Engineer: A lone tryptophan sits among the helices of this site, on an RNA polymerase sigma-70 region 2 domain-containing protein from Telmatocola sphagniphila.

The target is: MLIPMTVPVSIPVLSLEARQQAFVTILPLLETKARFALRDLASPHDREDAVAEVVALAWEHFRQSRPLPASRFIQQIPLFIATVRQRLSSCPV

The starting nanobody is: QVQLVESGGGLVQAEGSLRLSCLVSGDVSFPFDIGWYRQAPGKQREFVARIRYDGSTTYADSVRGRFTISKDNSKKTLYLQMGSLQPEDTAVYYCRLVAPRRYWGQGTQVTVSS

The two are predicted to dock like this:
Amino acid sequence: MLIPMTVPVSIPVLSLEARQQAFVTILPLLETKARFALRDLASPHDREDAVAEVVALAWEHFRQSRPLPASRFIQQIPLFIATVRQRLSSCPV
Amino acid sequence: QVQLVESGGGLVQAEGSLRLSCLVSGDVSFPFDIGWYRQAPGKQREFVARIRYDGSTTYADSVRGRFTISKDNSKKTLYLQMGSLQPEDTAVYYCRLVAPRRYWGQGTQVTVSS
Repeated sequence: MLIPMTVPVSIPVLSLEARQQAFVTILPLLETKARFALRDLASPHDREDAVAEVVALAWEHFRQSRPLPASRFIQQIPLFIATVRQRLSSCPV
Repeated sequence: QVQLVESGGGLVQAEGSLRLSCLVSGDVSFPFDIGWYRQAPGKQREFVARIRYDGSTTYADSVRGRFTISKDNSKKTLYLQMGSLQPEDTAVYYCRLVAPRRYWGQGTQVTVSS
């Protein structure tokens, strides 16, 4: 009876911890791009709040969708920034 | 999915202290920031304090040294310890979670009498 050394029965779904670790590797780039793109905000606190919102939005997409290679996910960063900018322009209720 | 409920507001004398609480339904530990904003009558909502997902804190200049933000992840509660209160601190204080959507609580009134 032969027991396979590898069993590619299914591609392992990344655990939440593994997804968090993968996301942490792109955080410096994400924050750097967001801070640069949002440098026109006058208040440093509003700017950091907006950067945090970009990070949160990016994380939501990163964890909900199928894992993307980092190079592909990085291409989505401008979309997350644009979304936050649009919400800032409509922030006052 | 996320609800924020503030409490702890009230009437306090100048130089007094007050502790605000914000109960959060949901995961606020990664990678979300959470904090406090306030709005006085006739004024725009302004930033008060923030605690980041990594635990670092930031304060508005007007409250630095007087207010302390903290959180207790086991109780899913954000706190704002306010000391040396002045009449200009009078406002509705809002808890805010930074997430894919903007989440705000309903606010809690703080009134500082002279």

How do they meet?

Analyst: All structures and binding effects here are computed, not measured. With each chain numbered sequentially, binder F30, P31 and F32 in CDR1 gather around that tryptophan, target W59. Binder R50, R52, R96 and R102 pair with an acidic surface formed by target E31, E48, D49 and E53.

Engineer: What does T58S do in the binder's CDR2?

Analyst: It scores about level with the start and is not kept. The threonine only grazes target H45 and serine makes no lasting contact, so the missing methyl seems unimportant.

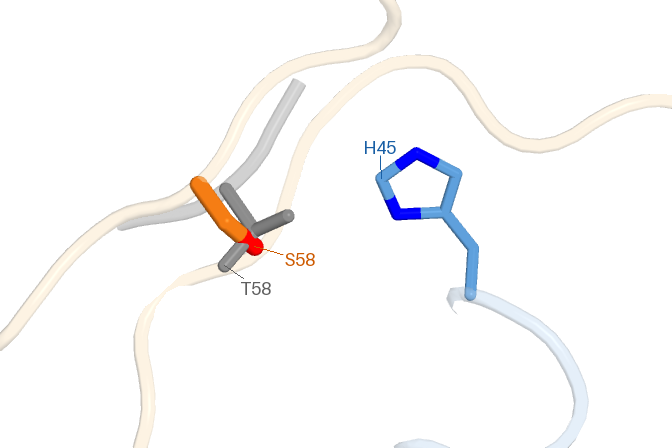
T58S is shown with the old side chain gray, the new one orange and target H45 blue. Each close-up shows one of several predicted models, with close polar atoms joined by dashes; only those that persist from model to model count as bonds in the text.

Engineer: And R52Y, in the same loop?

Analyst: Predicted affinity hardly changes, so R52 stays. Arginine forms salt bridges with target E31 and E48 but lies near target R35. Tyrosine hydrogen-bonds to E48, while binder R50 and Y53 lose hydrogen bonds. Relief from charge repulsion may offset those losses.

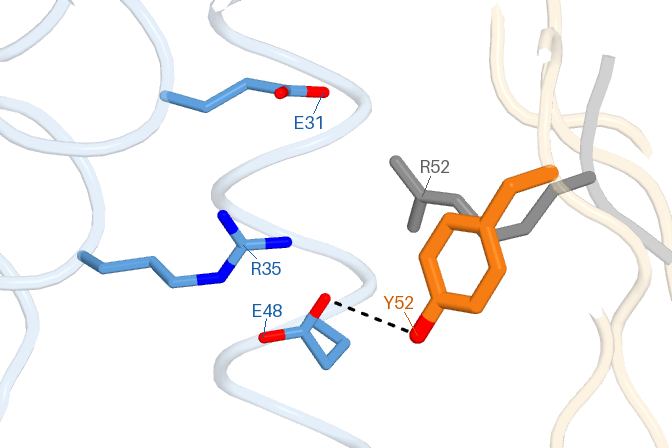
R52Y appears with target E31, R35 and E48.

Engineer: What about R50D, also in CDR2?

Analyst: That mutation is expected to hurt. Arginine pairs with target D49 and hydrogen-bonds to the backbone of target H45, whereas the variant cannot be placed reliably. Target E48 and D49 probably repel the aspartate.

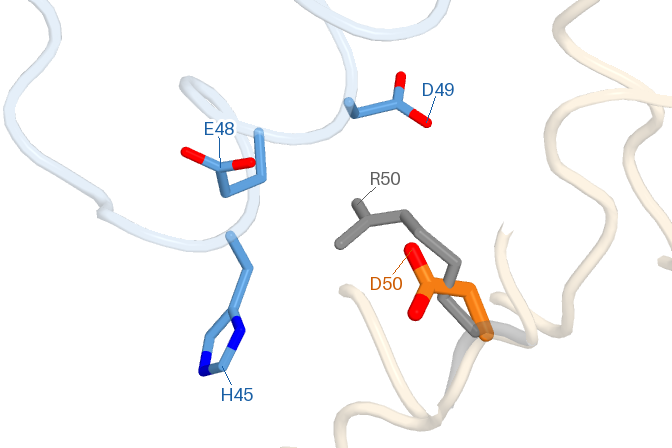
R50D is overlaid on the earlier pose beside target H45, E48 and D49.

Engineer: How does P100Q fare in CDR3?

Analyst: It comes out far ahead in the prediction and becomes the best design so far. Like proline, glutamine rests against target A56, L57 and E60, but it adds a hydrogen bond to E60 and a backbone hydrogen bond with target R87. These plausibly explain the gain, though contacts also rearrange elsewhere.

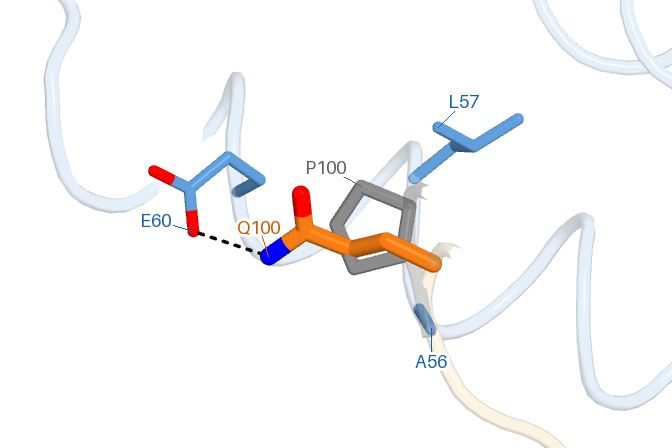
P100Q is shown with target A56, L57 and E60.

Engineer: Building on that, what about R101K with R102G in CDR3?

Analyst: The pair scores far below the best design so far. Binder R102 loses its salt bridge to target E53, both new residues make only glancing contact, and the nanobody sits differently. The lost bridge is a likely cause, but the mutations are not separated.

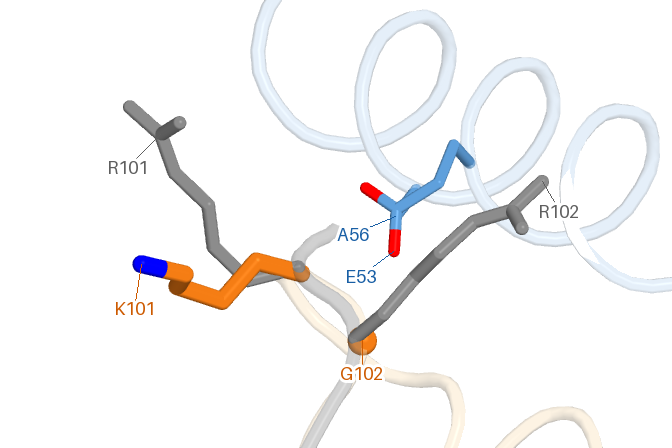
R101K and R102G appear with target E53 and A56, the old binder overlaid on the new pose.

Engineer: And V98L with A99N, in that loop too?

Analyst: Together they are expected to reduce affinity sharply. Binder V98 nestles against target D49, A52 and E53, with binder A99 skimming the same helix. The variant has no dependable placement, perhaps because larger side chains do not fit there.

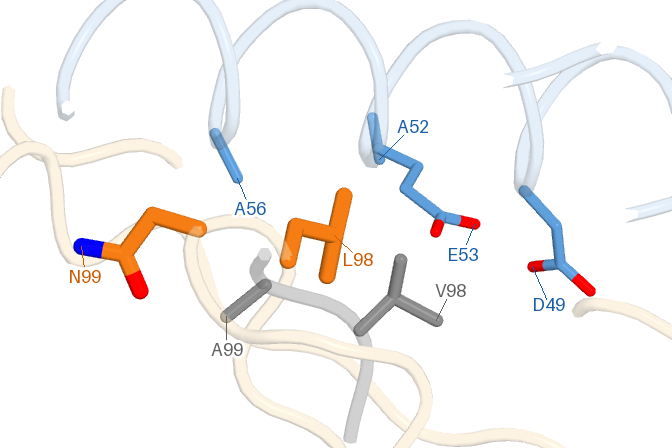
V98L and A99N are drawn with target D49, A52, E53 and A56.

Engineer: What happens with F30Y and P31F in CDR1?

Analyst: This variant scores above the best design so far, and both mutations carry forward. Binder F31 keeps proline's contacts with target V55 and W59 and also reaches target F23, V24 and L27. Binder Y30 still lies against target Q20 and W59. Fuller coverage of this hydrophobic patch may be the benefit, though neither mutation is assessed alone.

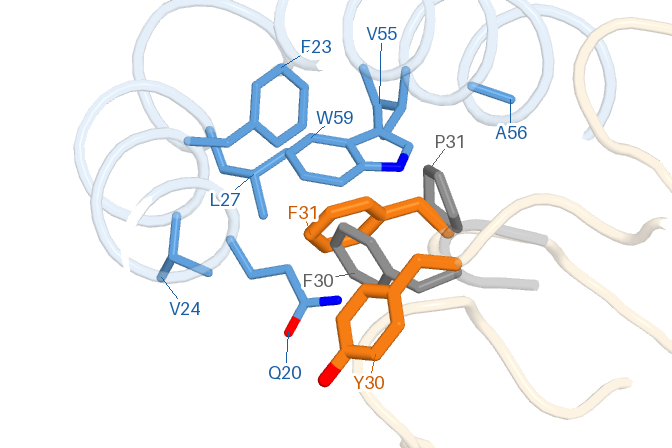
F30Y and P31F appear with target residues including F23, V24, L27 and W59.

Engineer: Suppose D33A in CDR1 joins V98I and Q100G in CDR3?

Analyst: The combination falls far behind in the prediction. Alanine only brushes target A52, isoleucine loses valine's contacts with target D49 and E53, and glycine gives up the bond to target R87. The nanobody also shifts, so blame is hard to assign.

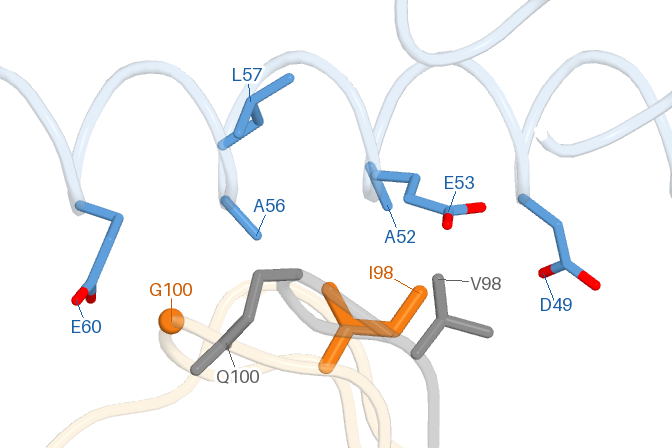
V98I and Q100G are shown with target D49, A52, E53, A56, L57 and E60.

Engineer: How about S29E and F31S in CDR1, plus R101H?

Analyst: They are expected to hurt badly, and no convincing binding arrangement emerges. Binder S29 hydrogen-bonds to target E60, which could repel a glutamate, while F31S removes the ring covering the hydrophobic patch. Either could contribute, as could R101H.

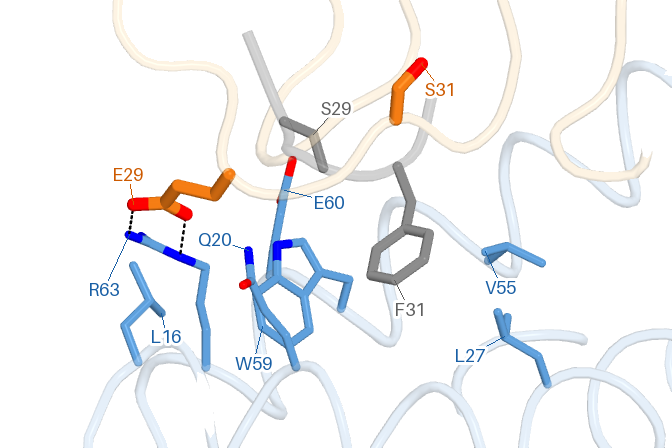
S29E and F31S appear with target residues including L27, V55, W59 and E60.

Engineer: What does R96S do in CDR3?

Analyst: It scores below the best design so far. Serine cannot replace arginine's salt bridge to target D49, and binder R102 loses its bridge to target E53. Binder R50 and R52 gain salt bridges, apparently without making up the difference.

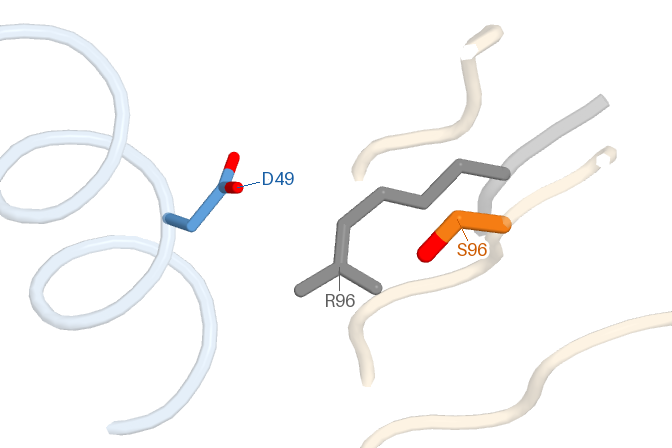
R96S is drawn beside target D49.

Engineer: And Y30F, A99D and Q100S together?

Analyst: That set is expected to reduce affinity. Phenylalanine loses tyrosine's contact with target W59, while serine preserves the backbone bond with target R87. Aspartate makes little contact but brings negative charge near target E53. The contacts do not single out a cause.

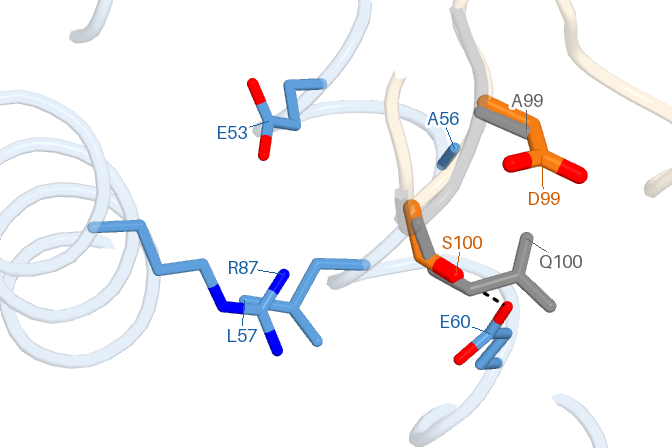
A99D and Q100S appear with target E53, A56, L57, E60 and R87.

Engineer: What about R102D alone?

Analyst: The prediction puts it far behind. The salt bridge to target E53 disappears, aspartate finds no stable partner, and the nanobody shifts. This suggests that the acidic helix favors a positive side chain here.

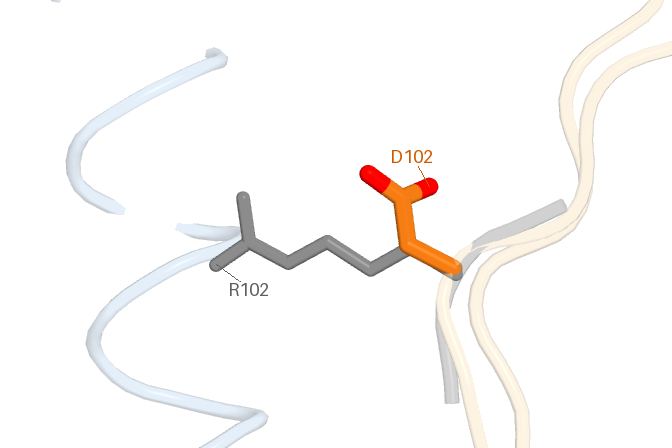
R102D is shown with the old binder overlaid on the new pose.

Engineer: How do S29N, F31V and R96K fare?

Analyst: They score below the best design so far. Asparagine retains the hydrogen bond to target E60, and lysine the bridge to target D49. Valine falls short of target F23, V24 and L27, making the lost ring a reasonable but unproven explanation.

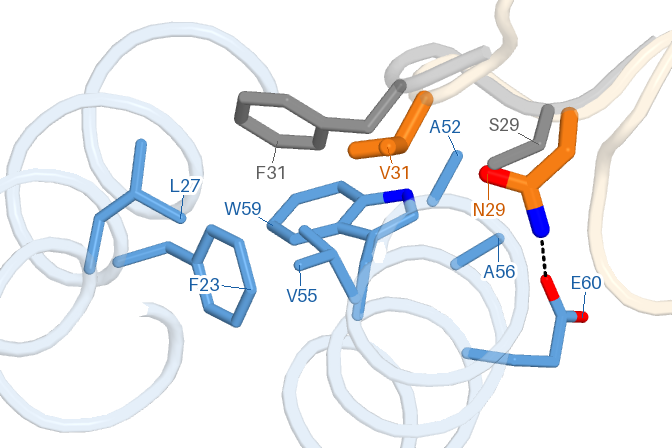
S29N and F31V appear with target residues including F23, L27, W59 and E60.

Engineer: And Y53D in CDR2?

Analyst: A large drop in affinity is expected. Tyrosine hydrogen-bonds to target E31 and leans on target A52 and V55, while the variant's placement is uncertain. Aspartate probably suits neither the acidic neighbor nor the nonpolar ones.

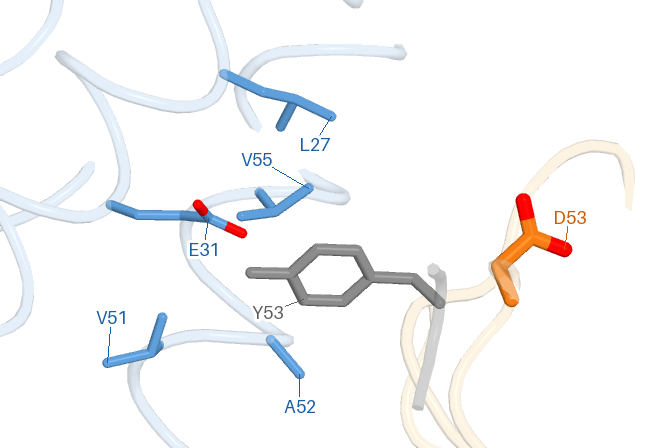
Y53D is overlaid on the earlier pose with target L27, E31, V51, A52 and V55.

Engineer: What comes of S29H, R96N and R101K?

Analyst: This variant comes out behind in the prediction. Histidine trades serine's bond to target E60 for contacts with target L16 and W59, and lysine only skims the surface. Asparagine loses the bridge to target D49, echoing R96S, though the cost may be shared.

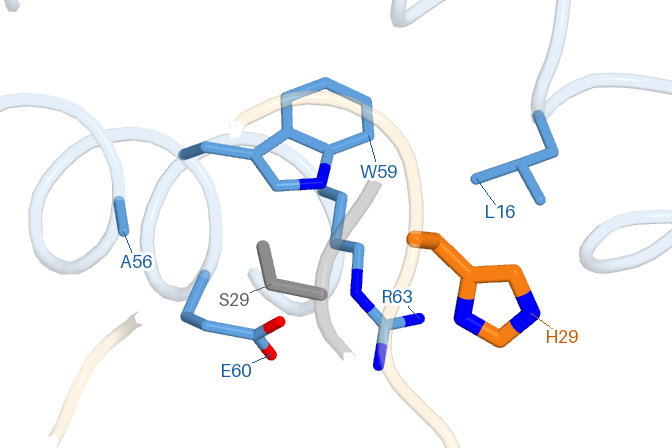
S29H is drawn with target L16, A56, W59, E60 and R63.

Engineer: What about F32Y and D33S in CDR1, with Y53W?

Analyst: They are expected to enhance affinity, and all are kept. Tryptophan settles against target L27, giving up tyrosine's hydrogen bond to target E31. Binder position 32 has no persistent contact either way, and serine just brushes target A52. Binder Y37 and R50 gain bonds to target D49, but they also do so in losing variants, so the contacts do not fully explain the gain.

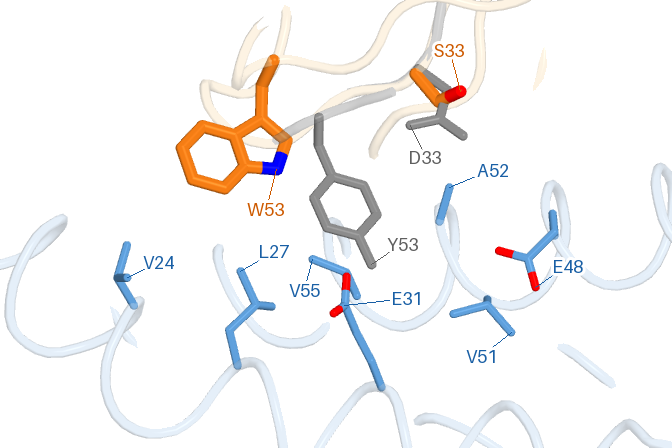
Y53W and D33S appear with target residues including L27, E31, E48 and A52.

Engineer: Which design is best overall?

Analyst: The one carrying F30Y, P31F, F32Y, D33S, Y53W and P100Q. It scores far above the start, with a confidently predicted interface.

Its sequence is: QVQLVESGGGLVQAEGSLRLSCLVSGDVSYFYSIGWYRQAPGKQREFVARIRWDGSTTYADSVRGRFTISKDNSKKTLYLQMGSLQPEDTAVYYCRLVAQRRYWGQGTQVTVSS

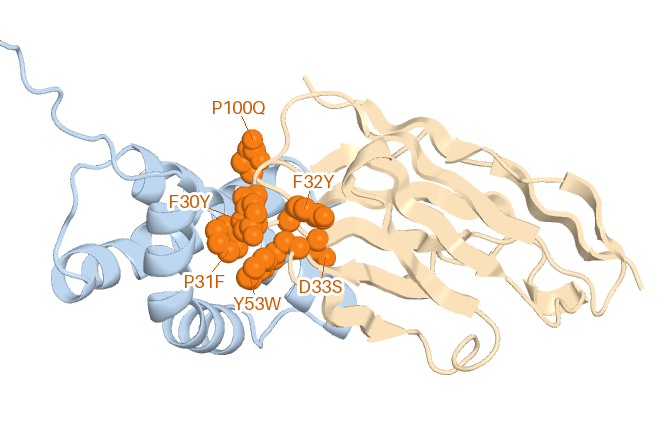
The final complex shows the target pale blue, the binder pale orange and the mutated side chains as orange spheres.

Engineer: So what does this target want from a binder?

Analyst: The predictions favor positive side chains at binder positions 50, 96 and 102, facing target D49 and E53. They favor aromatics at binder 30, 31 and 53, around the hydrophobic patch containing target L27 and W59, although the evidence for 30 and 31 comes from combined mutations. Glutamine is preferred to proline at binder 100, near target E60 and R87, and compact valine and alanine appear suitable at binder 98 and 99. The predictions argue against aspartate at binder 50, 53 or 102, against removing the charge at 96 and, more tentatively, against shrinking the ring at 31.